A glycine sits partway along a helix of dynein light chain, our target, leaving a shallow spot where a side chain would otherwise stand. This helix and a neighboring strand form most of the site for our binder, a nanobody of 117 residues.

Target sequence: MAQHALTAVIKLCEMEPEMQGFAIETGIRAAQDKSNEQEIASYIKKTFEEKYQPNWHCIVGRNFGAHVTFEAKNYIYFYIGQMGVLLFKSA

Starting binder: EVQLVESGGGLVQPGGSLRLSCAASGGTSRHYLMGWFRQAPGKEREFVAAINTGTGNTAYADSVKGRFTISADNSKNTAYLQMNSLKPEDTAVYYCAKNLSKATTDWGQGTLVTVSS

This is the structural model for those sequences.
Amino acid sequence: MAQHALTAVIKLCEMEPEMQGFAIETGIRAAQDKSNEQEIASYIKKTFEEKYQPNWHCIVGRNFGAHVTFEAKNYIYFYIGQMGVLLFKSA
Amino acid sequence: EVQLVESGGGLVQPGGSLRLSCAASGGTSRHYLMGWFRQAPGKEREFVAAINTGTGNTAYADSVKGRFTISADNSKNTAYLQMNSLKPEDTAVYYCAKNLSKATTDWGQGTLVTVSS
Repeated sequence: MAQHALTAVIKLCEMEPEMQGFAIETGIRAAQDKSNEQEIASYIKKTFEEKYQPNWHCIVGRNFGAHVTFEAKNYIYFYIGQMGVLLFKSA
Repeated sequence: EVQLVESGGGLVQPGGSLRLSCAASGGTSRHYLMGWFRQAPGKEREFVAAINTGTGNTAYADSVKGRFTISADNSKNTAYLQMNSLKPEDTAVYYCAKNLSKATTDWGQGTLVTVSS
């Protein structure tokens, strides 16, 4: 990265450390590389499904509420700046 | 083989500061995700902070954002955690971790931080 480093803030995480690290890195890359929130969410979901198998769900936005059911140890909610990222696995 | 050595832990009063260091040796990767987890008695290990040593991108737990600052010195293969405005709930063994986003994370042995009057 040549310009500005990004900072993530983890609001809630139920993931093993390796998966958590991958989620943060994937989210930051998506935020840097994609043009809008839907493309960011799609990139993150597809990247996670490639590595950890379906079914993953990803919501990206600045102002949303959420209440979801998720498989244990497969949930993270974090912010990159003011952009929230919710990522979880559920059938 | 990667070895991680933590240092800088100790006893400090509430409101005080400490600086943790994690020196890495071994391995071949020049750029990696390195960070800190902590474990208080009777609790699971929880994330504190991480830095990508190549890009400078950082991540923090919400509970430490604004009080803790993570940094890295690539010439020394060392990550630092500056901990300010310490609270009793920060009391824990702090573990350095390297290659967090990889299939196998490397862990240090831990350094104890006690925040108490």

Numbering runs sequentially along each chain, with no antibody scheme. The glycine is target G21, on a helix face that includes P17, I24, E25 and I28. Beside it, the target strand from L6 to K11 forms backbone hydrogen bonds with binder T58, Y60 and D62.

All structures and binding changes here are computed, and none is confirmed by measurement. Each step mutates the best binder so far, the working design, and only an improvement replaces it.

## Step 1: G56→M

Binder G56, in CDR2, only grazes target A5. In terms of predicted binding, G56→M is neither a gain nor a loss. Methionine makes the same faint contact, so its side chain probably finds little to bury itself against.

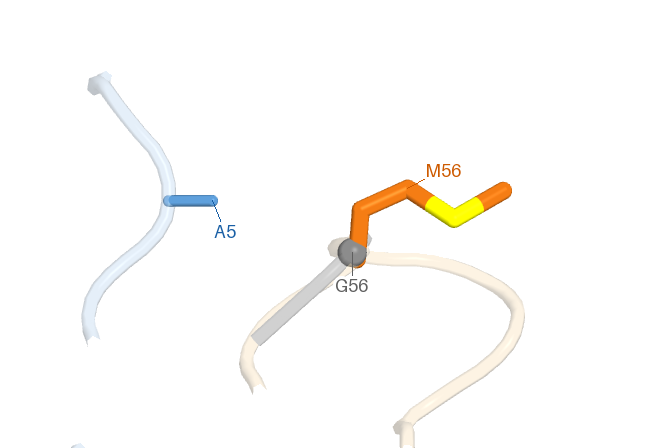
G56→M beside target A5, with the old side chain in gray, the new one in orange and target residues in blue. The close-ups each come from a single predicted structure, whose polar contacts are dashed; only those that persist from model to model count as bonds in the text.

## Step 2: K102→L

Binder K102, in CDR3, brushes target E18. The K102→L change sharply decreases predicted affinity. Leucine reaches target P17, but binder A59 loses target A8 and binder S101 loses target G21. The new hydrophobic contact may shift the binder, and removing a positive charge near a glutamate may add to the cost.

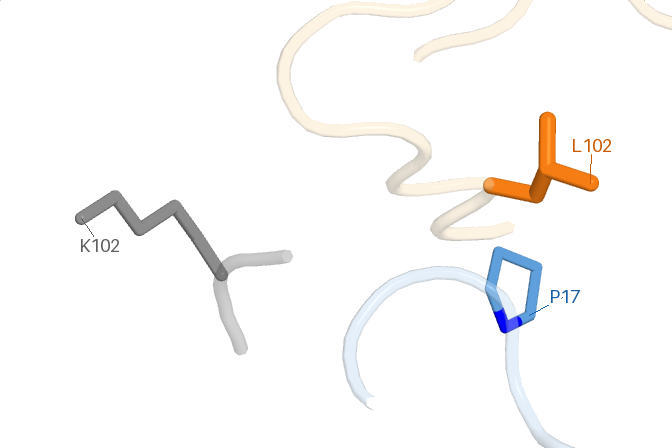
K102→L near target P17, with the old binder overlaid on the new pose.

## Step 3: N52→P and A59→W

In CDR2, binder N52 hydrogen bonds to target E25, and binder A59 rests against target A8 and I24. Together, N52→P and A59→W produce much looser predicted binding. The variant cannot be placed reliably on the target. Proline cannot donate a hydrogen bond and tryptophan may crowd the interface, but we cannot divide the blame.

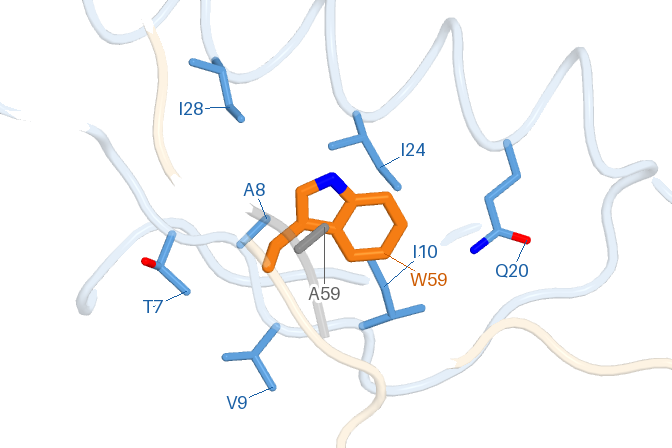
A59→W overlaid on the earlier pose, near target A8, I10 and I24.

## Step 4: A59→V

Now A59→V comes alone, replacing the methyl group that meets target A8 and I24. On this prediction, it makes binding much weaker. No dependable bound arrangement emerges. Position 59 lies between binder residues that pair with the target strand, so even modest extra bulk may strain that pairing.

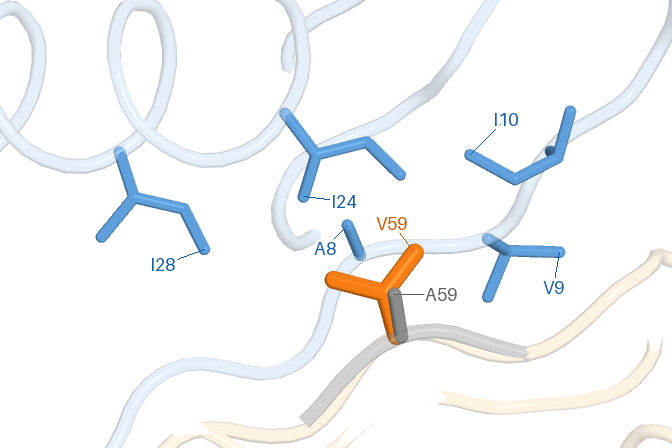
A59→V overlaid on the earlier pose, near target A8, I10 and I24.

## Step 5: N57→S

Binder N57, in CDR2, hydrogen bonds to the backbone of target L6 and lies against target L6 and I28. With N57→S, the complex is expected to form more readily, and this becomes the working design.

Serine keeps the hydrogen bond and the I28 contact. Target E25 changes partners, leaving binder N52 for binder S101. The shorter side chain plausibly does the same polar job while letting the binder settle more comfortably.

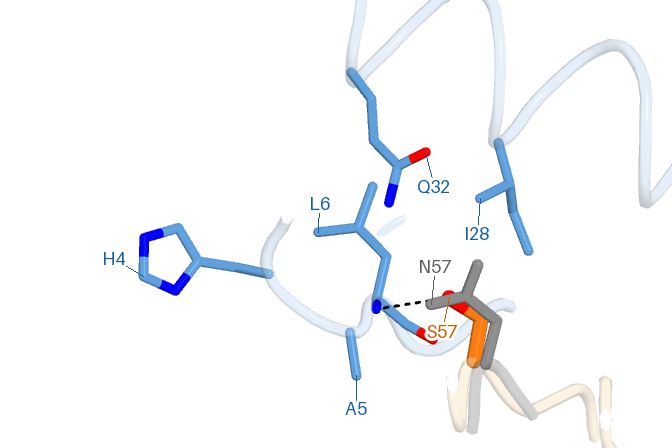
N57→S among target A5, L6 and I28.

## Step 6: L100→Y and S101→R

In CDR3, binder L100 lightly touches target P17, E18 and G21. Binder S101 lies against target G21, F22 and E25, hydrogen bonding to the last. L100→Y with S101→R is predicted to be highly detrimental. The binder's position becomes uncertain. Arginine might seem suited to the nearby glutamates, but the pair probably puts too much bulk against the helix.

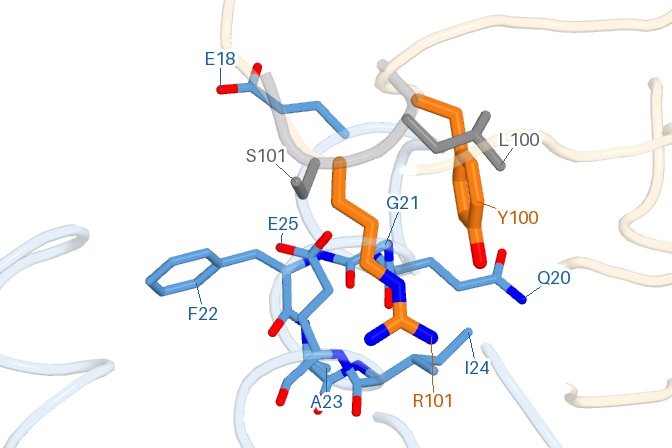
L100→Y and S101→R overlaid on the earlier pose, near target E18, G21, F22 and E25.

## Step 7: S101→G

S101→G removes the binder side chain that meets target G21, F22 and E25. In terms of predicted binding, it is an improvement, and it joins S57 in the working design.

The glycine backbone hydrogen bonds to target K51, and binder L100 now presses against target G21. Glycine's small size and flexibility probably let the loop approach the helix more closely, outweighing the lost serine hydrogen bond.

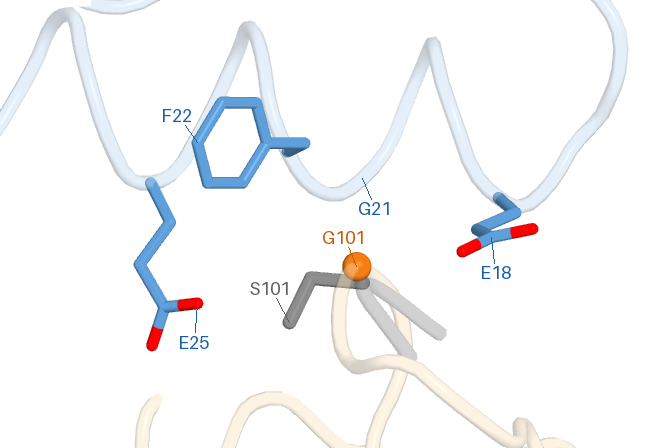
S101→G beside target E18, G21, F22 and E25.

## Step 8: G56→D

We return to binder G56 and its marginal contact with target A5. The G56→D change leaves predicted affinity about the same. Aspartate also just skims A5. With both a hydrophobic and a charged replacement tolerated, this position seems to lie at the rim of the interface.

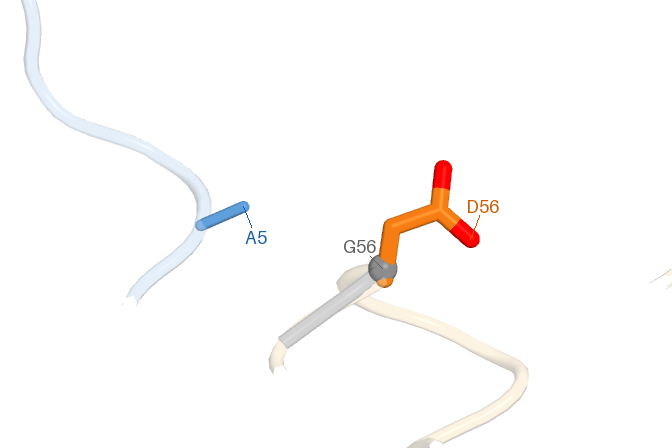
G56→D beside target A5.

## Step 9: A59→K

A59→K puts a long, charged side chain where the binder's alanine meets target A8 and I24. It produces far looser binding in the prediction, with no trustworthy placement of the binder. Lysine probably needs too much room, and burying its charge among nonpolar residues would be costly.

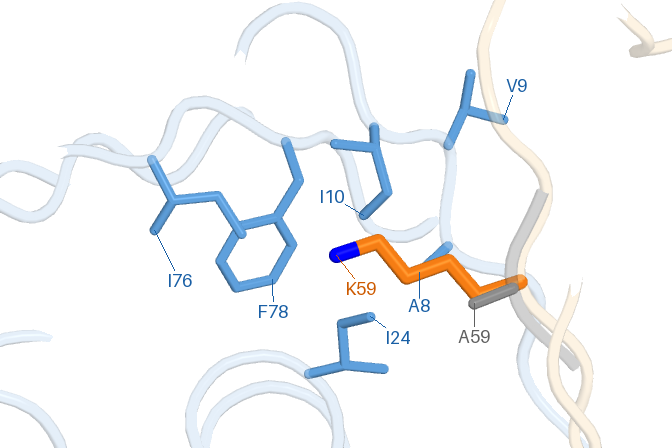
A59→K overlaid on the earlier pose, near target A8, I10, I24, I76 and F78.

## Step 10: G101→V

Binder G101 hydrogen bonds through its backbone to target K51. On this prediction, G101→V makes binding much weaker. No convincing complex is found. Valine branches next to the backbone and restricts its angles, which probably prevents the close approach that glycine allows.

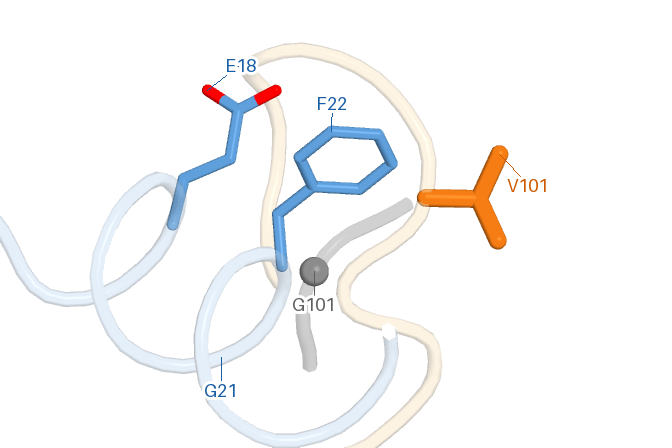
G101→V overlaid on the earlier pose, near target E18, G21 and F22.

## Step 11: A59→V and A103→R

Binder A59 sits against target A8 and I24, while binder A103, in CDR3, grazes target E18. With A59→V and A103→R, the complex is expected to form less readily.

This time valine is accommodated, touching target A8, I10 and I24, but binder F47 loses its contact with I24. Arginine still only brushes E18. Valine may gain contacts at a neighbor's expense. The loss is milder than in step 4, but the working design has changed too, so we cannot credit arginine.

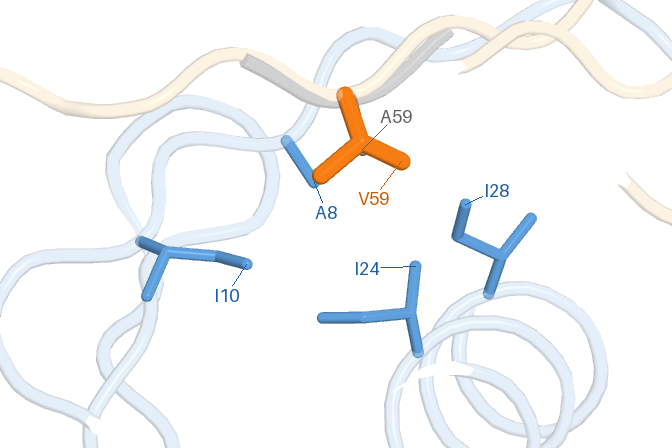
A59→V among target A8, I10, I24 and I28.

## Step 12: T58→S

Binder T58, in CDR2, forms backbone hydrogen bonds with target L6 and A8, and also hydrogen bonds to target T7. T58→S is predicted to be neutral, so threonine stays. Serine loses the T7 bond but keeps the backbone pairing, which suggests that the main chain does the important work here.

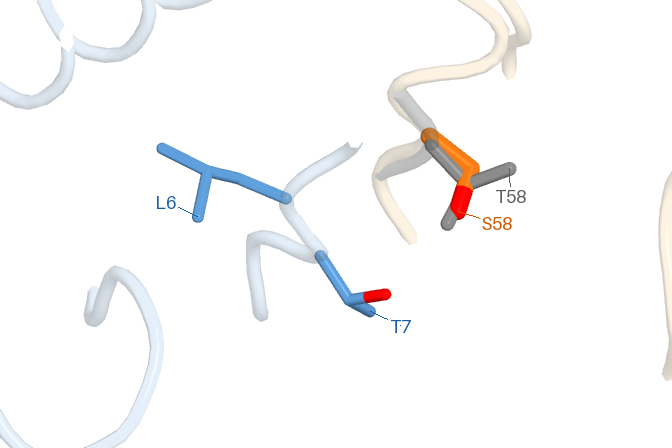
T58→S beside target L6 and T7.

## Step 13: L33→V and L100→K

Binder L33, in CDR1, covers target G21 and I24, and binder L100 covers target P17 and G21. In terms of predicted binding, L33→V with L100→K is a large step backward.

Valine touches target E25 instead, as does binder N52, and lysine finds no lasting partner. Binder F47 and A59 both lose target I24. The pair appears to dismantle the hydrophobic cover over the helix, though neither mutation is isolated.

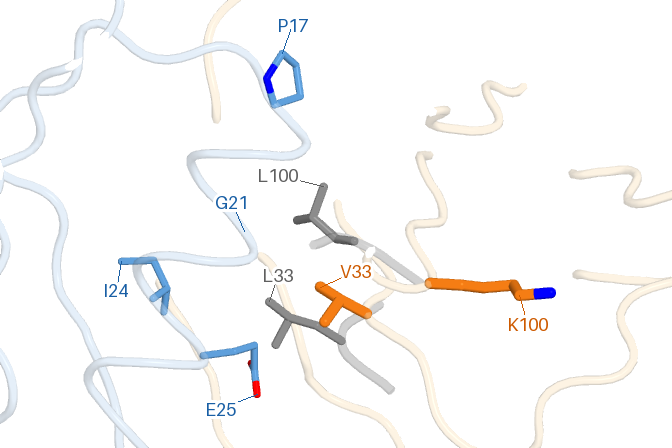
L33→V and L100→K near target P17, G21, I24 and E25.

## Step 14: L33→G and G101→K

Binder L33 lies on target G21 and I24, and the backbone of binder G101 bonds to target K51. The L33→G and G101→K changes together greatly decrease predicted affinity, leaving the bound position unresolved. Either could be responsible: one removes a hydrophobic side chain, and the other adds bulk and positive charge near a target lysine.

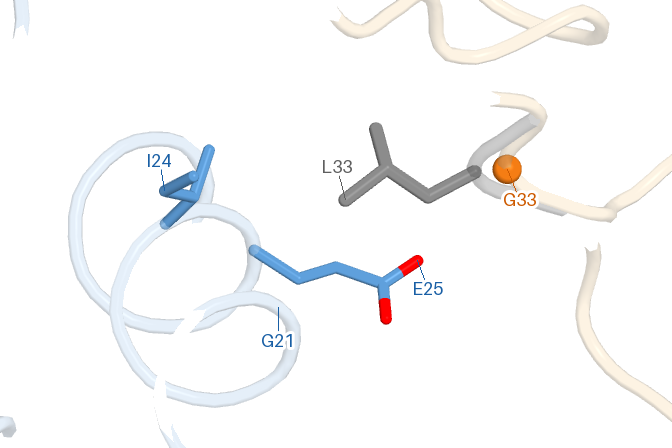
L33→G overlaid on the earlier pose, near target G21, I24 and E25.

## Step 15: L33→I

L33→I preserves the size of the binder side chain over target G21 and I24, while moving its branch point. It produces much looser predicted binding. Like valine, isoleucine touches target E25 instead, and binder F47 loses target I24. Hydrophobicity alone seems insufficient: leucine branches farther from the backbone, which probably lets it reach the shallow spot at G21.

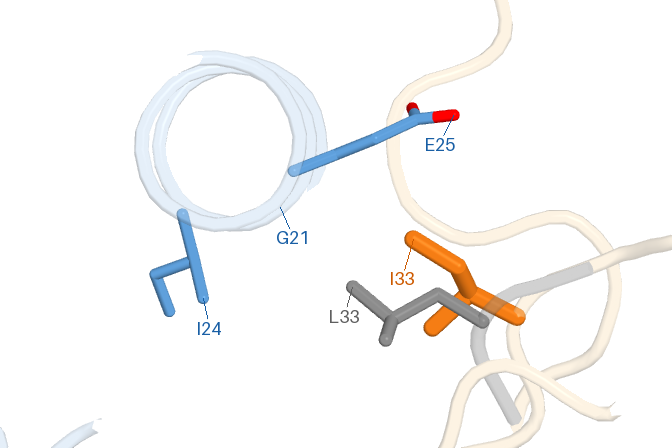
L33→I near target G21, I24 and E25.

## Step 16: A59→T

A59→T brings a branch and a hydroxyl to the binder's contact with target A8 and I24. On this prediction, binding becomes much weaker, and the variant has no reliable docking position. Threonine likely shares valine's crowding while adding a polar group to nonpolar surroundings.

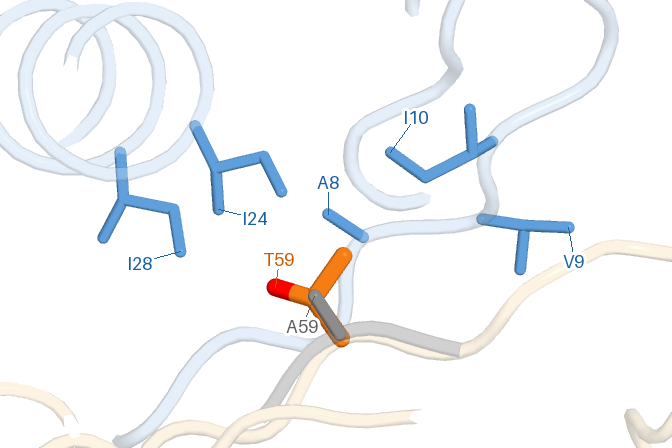
A59→T overlaid on the earlier pose, near target A8, I10 and I24.

## Step 17: L33→V and S57→Y

Binder L33 meets target G21 and I24. Binder S57 touches target L6 and I28 and hydrogen bonds to the L6 backbone. With L33→V and S57→Y, the complex is expected to form far less readily.

Tyrosine gives up L6, lying along target I24, E25 and I28 and hydrogen bonding to E25. Valine again moves to E25, and binder F47 and A59 lose I24. That pattern echoes step 13 and suggests valine contributes, so tyrosine's own effect remains unclear.

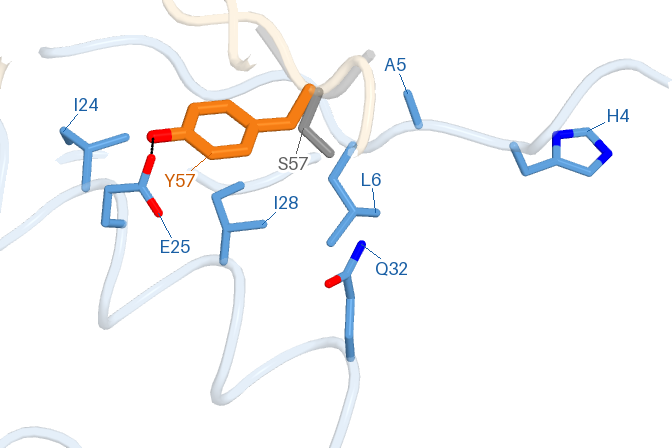
S57→Y near target L6, I24, E25 and I28.

## Step 18: T58→S and N99→D

Binder T58 pairs with the backbone of target L6 and A8 and bonds to target T7. Binder N99, in CDR3, has no persistent contact with the target. T58→S with N99→D is predicted to be beneficial, and both enter the working design.

Serine again keeps only the backbone pairing, and aspartate makes no lasting contact either, but binder Y32 now meets target E25. Since T58→S alone is neutral, the gain probably comes from N99→D or from the combination. An indirect effect on loop shape is possible, but the contacts do not establish it.

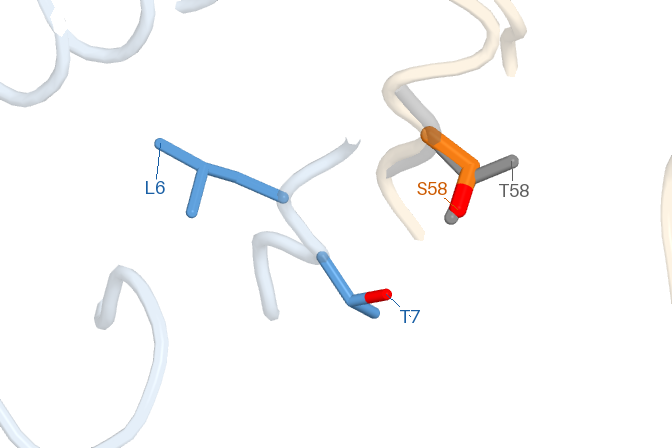
T58→S beside target L6 and T7.

## What the target asks of a binder

The best design overall carries N57→S, T58→S, N99→D and S101→G. It is predicted to bind far better than the starting binder, with a confidently modelled interface.

Final binder: EVQLVESGGGLVQPGGSLRLSCAASGGTSRHYLMGWFRQAPGKEREFVAAINTGTGSSAYADSVKGRFTISADNSKNTAYLQMNSLKPEDTAVYYCAKDLGKATTDWGQGTLVTVSS

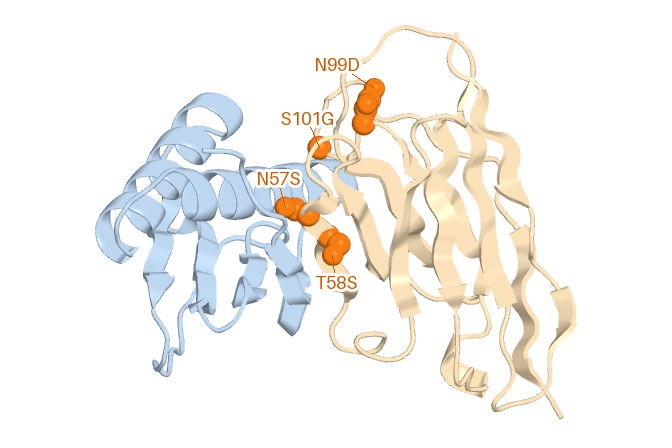
The whole final complex, with the target in pale blue, the binder in pale orange and side chains that differ from the start as orange spheres.

Along the target strand, the predictions favor backbone pairing through binder positions 58, 60 and 62, with a small polar serine at 57 bonding to target L6. Position 58 accepts serine or threonine, and 56 tolerates varied chemistry. Salt bridges from binder D62 to target K11 and binder E44 to target K73 appear in both the starting and final designs, though no step tests them.

On the helix, the predictions favor a close hydrophobic fit: binder L33 over target G21 and I24, alanine at 59 against target A8 and I24, and L100 over target P17 and G21. Binder F37, F47 and W107 complete this surface. In CDR3, they favor glycine at 101 and lysine over leucine at 102, with aspartate at 99 supported only alongside S58.

What they disfavor is anything tried that is larger than alanine at 59, branching next to the backbone at 33, and bulk at 101. New contacts are a poor trade when they cost the binder its fit over target G21 and I24.